The surface this nanobody covers is a largely acidic patch of loop and helix on a bacterial sigma-54 factor interaction domain-containing protein.

Target sequence: MGDDILMIARHFVNIFNKEFRKQISGFTPDAESNLRNYNWPGNVRELRNAIERAMIFVEENIIDAPDIQLGNLRRNTVSADPLASIQLPPDGISFEAVERKLLQDALEKSNGNQSQAARLLHLTRDAFRYRLEKHDLL

Starting nanobody: QVQLQESGGGLVQPGGSLRLSCAASGSISSIYRMGWYRQPPGKQREWVATIYRYDMINYADSVKGRFAISRDNAKNTVYLQMNDLKPEDTAVYYCNARLGNVRSWGQGTQVTVSS

The predicted pose of the binder on its target:
């Protein structure tokens, strides 16, 4: 499956180069790894659509891993599973420290906008402000 | 988010050299690649050079052999050494970082090559 997928992917690059009048040379090693390791539930049709989309938007002359959006049908849920990467350290961690860190990070990502930061954490504005006050971040 | 700050632009004679710098700050561990783009007067932005993970590098055909991109990880800075400059290289040069589905852009630095 993996090596066949790359041959097919390169075929699509050739087709879309002609169609979009581009000169994309192929894929970075990171992109090849992602293509090879993805299970392709939509088979060749999903691959065609992924390469077509990448070819439309790429400004460089080679396709990199983030240029290929895999699993778009469920990508929000897969991308929104950040808990899969969170593991409790062997020595433990302070819950209060984690909460403080998340509150600060949300404010940073929102450029200080509390309503936007609250939405990032799936909190109401009032709940967000309460937690800020608890951690002396007001 | 990643903030990018370009510097090093200016006025130079044809055949001269300039070195552009792009300092990155913020969530830099999420960056897949960084690159340089330019917008000539009255034209659309065009890609110039990119440095990928593991220091793979690629250039647009128009600058191969004249420009060199490099990175200093200790300073979170990407450089573009521009040699043998030509009037056609006159443009605003932008630094860009790719973070998943999002690109972060600097404010740009003007390079003018005047005979």
């Amino acid at each position: 499956m993996g090596d066949d997928i790359l041959m097919i992917a390169r075929h699509f690059v050739n087709i879309f180069n002609k169609e979009f009048r581009k000169q994309i040379s192929g894929f970075t090693p990171d992109a090849e790894s992602n293509l090879r390791n993805y299970n392709w539930p939509g088979n060749v049709r999903e691959l065609r659509n992924a390469i077509e989309r990448a070819m439309i938007f790429v400004e460089e002359n080679i396709i990199d891993a983030p240029d290929i959006q895999l699993g778009n049908l469920r990508r929000n849920t897969v991308s929104a599973d950040p808990l899969a990467s969170i593991q409790l350290p062997p020595d433990g961690i302070s819950f209060e420290a984690v909460e403080r860190k998340l509150l600060q990070d949300a404010l940073e990502k929102s450029n200080g906008n509390q309503s936007q930061a609250a939405r990032l954490l799936h909190l109401t504005r009032d709940a967000f402000r309460y937690r800020l006050e608890k951690h002396d971040l007001l | 988010q990643v903030q990018l700050q370009e510097s090093g632009g200016g006025l130079v004679q044809p055949g001269g050299s300039l070195r552009l710098s792009c300092a990155a700050s913020g969530s830099i561990s999420s960056i897949y690649r960084m690159g340089w783009y330019r917008q000539p007067p009255g034209k659309q932005r065009e890609w110039v050079a990119t440095i990928y993970r593991y220091d793979m590098i690629n250039y647009a055909d128009s600058v191969k052999g004249r420009f060199a991109i490099s990175r200093d990880n200790a300073k979170n800075t990407v450089y573009l050494q521009m040699n043998d400059l030509k009037p056609e290289d006159t443009a605003v040069y932008y630094c860009n970082a790719r973070l998943g589905n999002v690109r972060s852009w600097g404010q740009g630095t003007q390079v003018t090559v005047s005979s």

All structures and binding changes here are computational predictions, not observations. Numbering is sequential along each chain, not an antibody scheme.

At the start, binder Arg33, Arg45, Arg98 and Arg103 pair with the target's carboxylates, while binder Tyr52 lies against target Thr28, Ile62 and Asp64. Each design is made from, and compared with, the best so far: the incumbent.

Should I expect Arg33His+Tyr52Leu to boost binding?

Prediction: No, expect a steep decline. In the incumbent, CDR1's Arg33 forms salt bridges with target Glu60, Asp64 and Asp67. Histidine is shorter and mostly uncharged, and leucine lacks the aromatic ring of CDR2's Tyr52. The variant cannot be placed reliably on the target, and either substitution could be responsible.

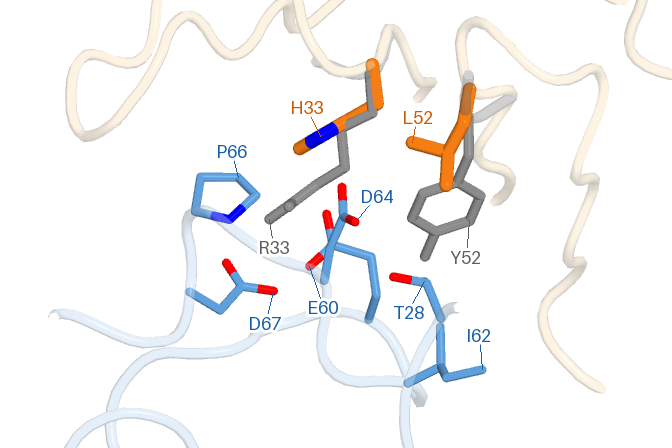
Arg33His+Tyr52Leu near target Glu60, Ile62, Asp64 and Asp67, with old side chains gray, new ones orange and target residues blue. Dashes in these pictures mark polar contacts in a single prediction; some don't hold up in repeat predictions, and the text doesn't count them.

Is Asn58His an upgrade over the incumbent for predicted binding?

Prediction: Yes, it's an upgrade. This CDR2 position keeps its hydrogen bond to target Asn61 and now also rests against Asn61 and Ile62. The binder shifts, gaining a backbone hydrogen bond between its Tyr59 and target Asn61, while its Tyr37 leaves target Glu59. Histidine probably suits this loop by combining polar atoms with a flat packing surface. This design becomes the incumbent.

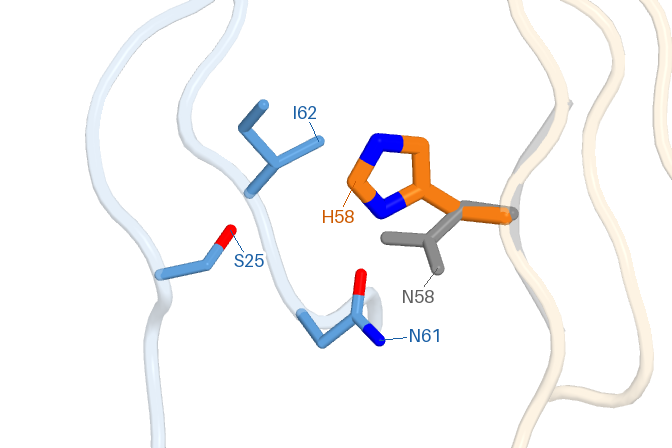
Asn58His beside target Ser25, Asn61 and Ile62.

Is modelled binding lower or higher after Tyr59His+Leu99Met?

Prediction: Neither; essentially the same. Binder position 59 loses its backbone hydrogen bond and only grazes target Asn61, while position 99 in CDR3 has no lasting contact before or after. New packing of binder Tyr32 against target Ala65, and binder Tyr37 against target Glu59, may offset the loss. The incumbent stays.

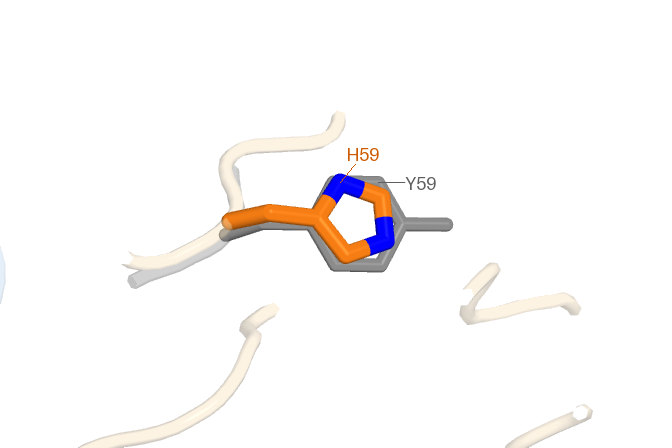
The binder's Tyr59His substitution.

Should I expect Tyr32Ser+Tyr59Thr to boost binding?

Prediction: No, expect no change. Tyr32 in CDR1 hydrogen-bonds to target Asp64 and leans on Pro66, whereas the small serine scarcely reaches either. Binder Thr59 only brushes target Asn61, and binder Tyr37 regains target Glu59. Neither replaced tyrosine seems essential, but the substitutions are not kept.

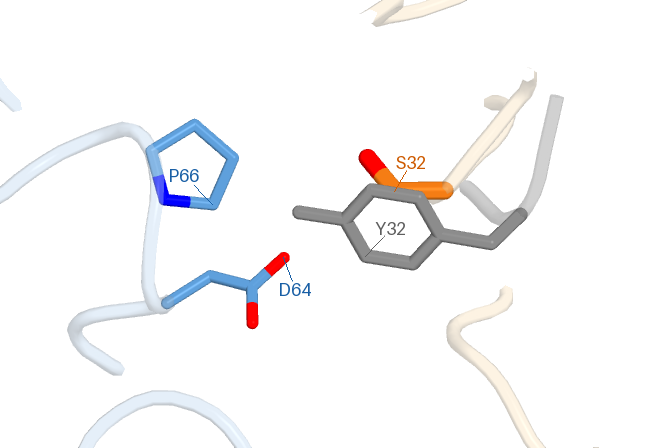
Tyr32Ser beside target Asp64 and Pro66.

Is His58Leu an upgrade over the incumbent for predicted binding?

Prediction: No, it's a large downgrade. Binder His58 both hydrogen-bonds to target Asn61 and packs against Asn61 and Ile62. Leucine's side chain cannot make that bond, which may contribute, though the variant yields no dependable structure of the complex to check.

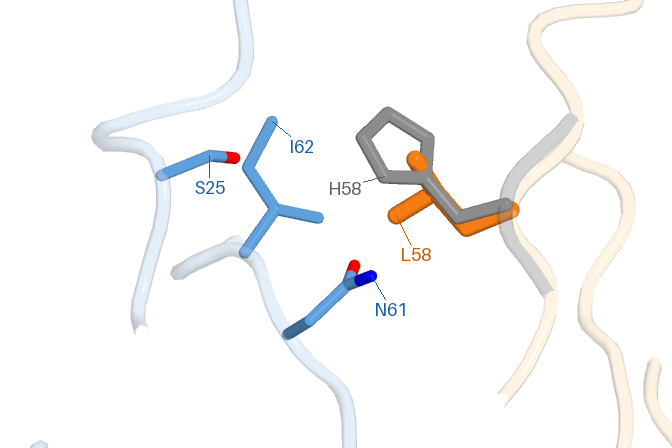
His58Leu beside target Ser25, Asn61 and Ile62.

Is modelled binding lower or higher after Arg33Asn+Tyr52Arg?

Prediction: Much lower. Asparagine removes the charge facing target Glu60, Asp64 and Asp67, while arginine puts a flexible, charged chain where a ring covered target Thr28 and Ile62. No convincing docking emerges. Positive charge apparently cannot simply move between these positions, although the two effects are not separated.

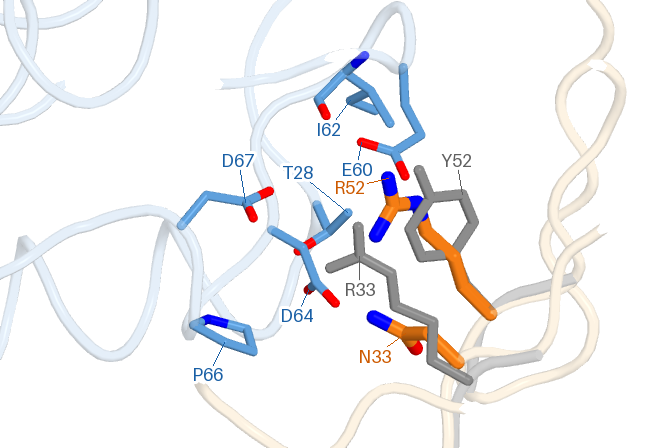
Arg33Asn+Tyr52Arg near target Thr28, Glu60, Ile62, Asp64 and Asp67.

Should I expect Tyr52Arg+Arg103Phe to boost binding?

Prediction: No, expect a sharp decline. Binder Arg33 remains this time, yet the complex is again too uncertain to interpret. Besides the loss of the Tyr52 ring, phenylalanine cannot reproduce the salt bridges from CDR3's Arg103 to target Glu59 and Glu60. Either loss could matter.

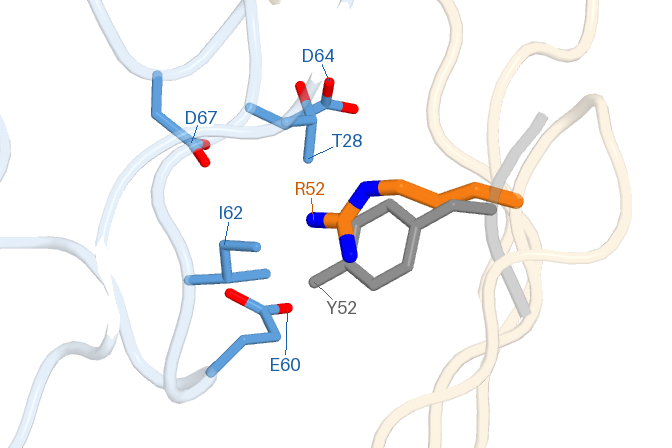
Tyr52Arg among target Thr28, Glu60, Ile62, Asp64 and Asp67.

Is Leu99Ile an upgrade over the incumbent for predicted binding?

Prediction: No, it's a sideways move. Neither of these similar hydrophobic residues touches the target consistently. The binder shifts and its Asn101 gains a hydrogen bond to target Gln69, without a net benefit. Leucine stays.

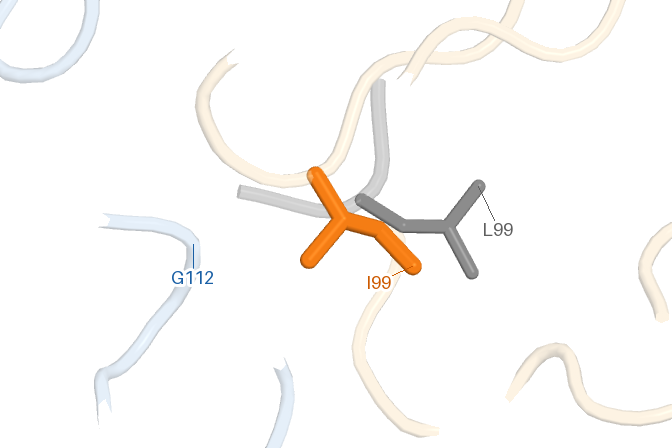
Leu99Ile with target Gly112.

Is modelled binding lower or higher after Tyr52Leu alone?

Prediction: Far lower. Replacing the tyrosine that lies across target Thr28, Ile62 and Asp64 is enough to leave the binder without a trustworthy placement. Hydrophobicity alone seems insufficient on this partly polar patch. This substitution could account for the decline with Arg33His+Tyr52Leu, so that pair says little about binder Arg33.

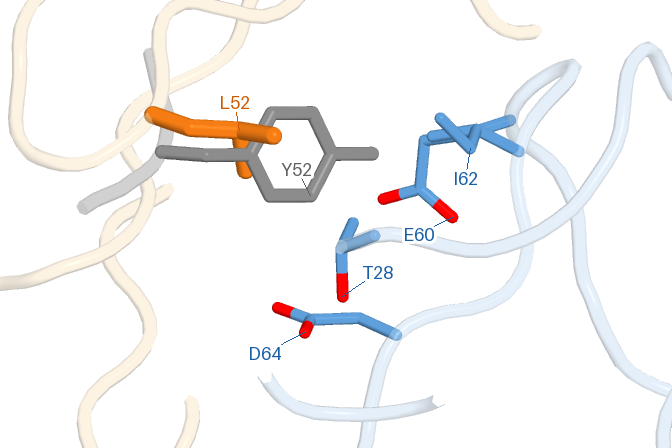
Tyr52Leu near target Thr28, Glu60, Ile62 and Asp64.

Should I expect Ile31Leu+Tyr32Asp to boost binding?

Prediction: No, expect no change. Binder position 31 makes no persistent contact either way, and Asp32 gives up the tyrosine's contacts with target Asp64 and Pro66. Binder Tyr37 again meets target Glu59. The added negative charge may be tolerated because it stays off the acidic surface. The incumbent stands.

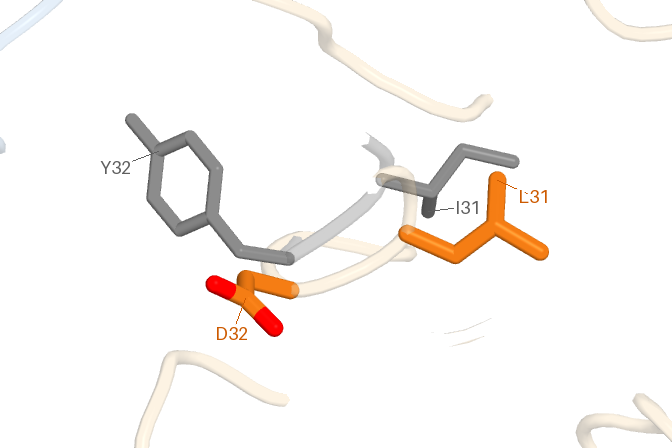
The binder's Ile31Leu+Tyr32Asp substitutions.

Is Tyr32Leu+Arg98Trp an upgrade over the incumbent for predicted binding?

Prediction: No, it's a downgrade. Tryptophan in CDR3 preserves Arg98's packing against target Pro66 but loses its salt bridge to Asp67. The binder shifts, its Leu32 disengages and its Tyr37 picks up target Glu59. Since other replacements of Tyr32 are tolerated, the lost salt bridge is the likelier cause, though it is not isolated.

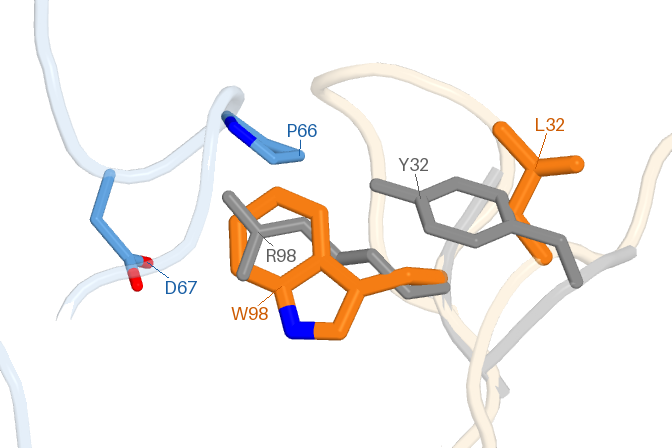
Tyr32Leu+Arg98Trp beside target Pro66 and Asp67.

Is modelled binding lower or higher after Arg33Asn+His58Val?

Prediction: Lower. Binder Arg33's salt bridges give way to a hydrogen bond with target Asp64. Valine still rests against target Asn61 and Ile62, but without histidine's hydrogen bond. The binder resettles, adding packing from its Tyr32 to target Ala65 and its Met56 to target Ile62. Both polar losses plausibly hurt, but the contacts don't explain why this pair fares less badly than His58Leu alone.

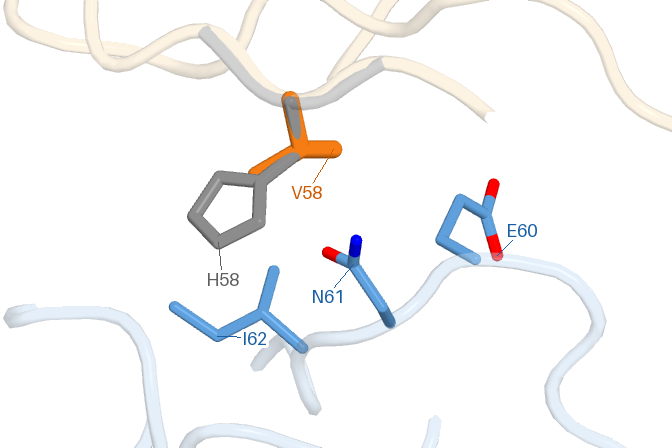
His58Val beside target Glu60, Asn61 and Ile62.

Should I expect Tyr32Asn+Leu99Arg to boost binding?

Prediction: Yes, a boost is likely. Binder Asn32 stays against target Pro66 but loses the hydrogen bond to Asp64, and binder Arg99, like leucine, finds no stable partner. These contacts don't explain the gain. Extra positive charge might attract the acidic patch from a distance, but neither substitution can be credited alone. Both carry forward in the new incumbent.

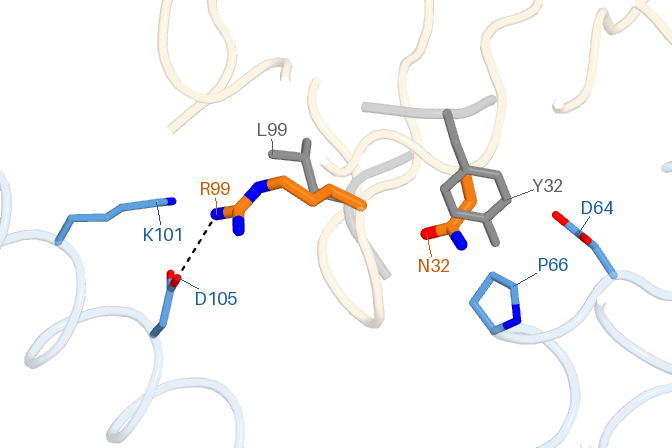
Tyr32Asn+Leu99Arg with target Asp64, Pro66, Lys101 and Asp105.

Is Ser27Lys an upgrade over the incumbent for predicted binding?

Prediction: No, it's a sideways move. This CDR1 position has no sustained contact as serine or lysine, suggesting that positive charge does not help just anywhere. Serine stays.

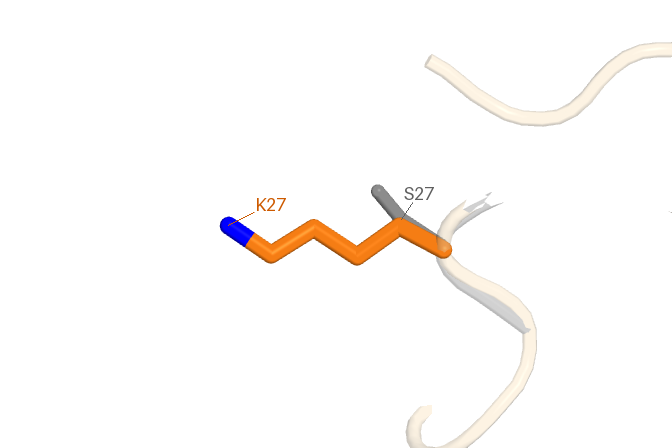
The binder's Ser27Lys substitution.

Is modelled binding lower or higher after Ser27Tyr+Tyr52Trp?

Prediction: Much lower. The variant cannot be docked with confidence. Binder Ser27 has no regular contact to lose, so suspicion falls on position 52, where tryptophan's larger rings may fit poorly against target Thr28, Ile62 and Asp64. Neither substitution is tested alone, and neither is kept.

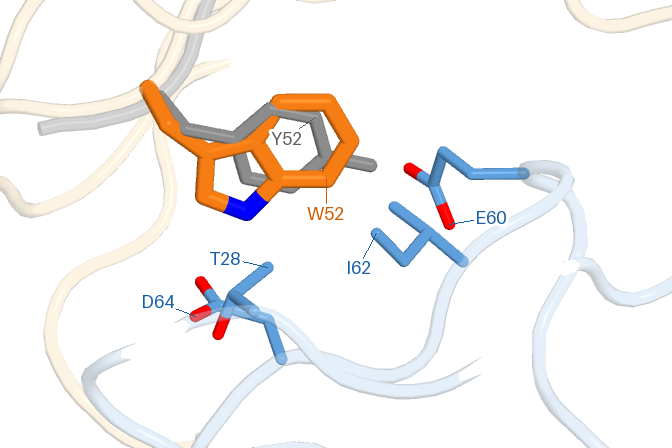
Tyr52Trp near target Thr28, Glu60, Ile62 and Asp64.

The best design overall carries Tyr32Asn+Asn58His+Leu99Arg. It is predicted to bind far better than the starting nanobody, with moderate confidence in the modelled interface.

Final sequence: QVQLQESGGGLVQPGGSLRLSCAASGSISSINRMGWYRQPPGKQREWVATIYRYDMIHYADSVKGRFAISRDNAKNTVYLQMNDLKPEDTAVYYCNARRGNVRSWGQGTQVTVSS

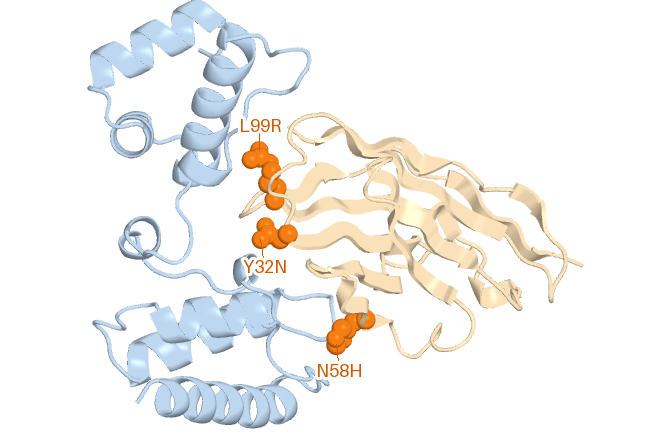
The final complex, with the target pale blue, the binder pale orange and the Tyr32Asn+Asn58His+Leu99Arg side chains as orange spheres.

The predictions favor a binder that meets this target's carboxylates with arginines: Arg33 for target Glu60, Asp64 and Asp67, Arg98 for target Asp67, Arg45 and Arg103 for target Glu59, and Arg53 for target Asp30. None is tested alone, so their individual importance is inferred. Framework Tyr37 and Trp47, never varied, add aromatic packing along target Glu59 to Asn61.

The clearest preferences lie in CDR2: tyrosine at 52 to cover target Thr28, Ile62 and Asp64, and histidine at 58 to combine packing with a hydrogen bond to target Asn61. Binder positions 27, 31, 32, 59 and 99 appear more permissive, with Asn32 and Arg99 favored as a pair. The predictions argue against replacing Tyr52, putting an aliphatic side chain at 58, or trading salt-bridging arginines for neutral residues.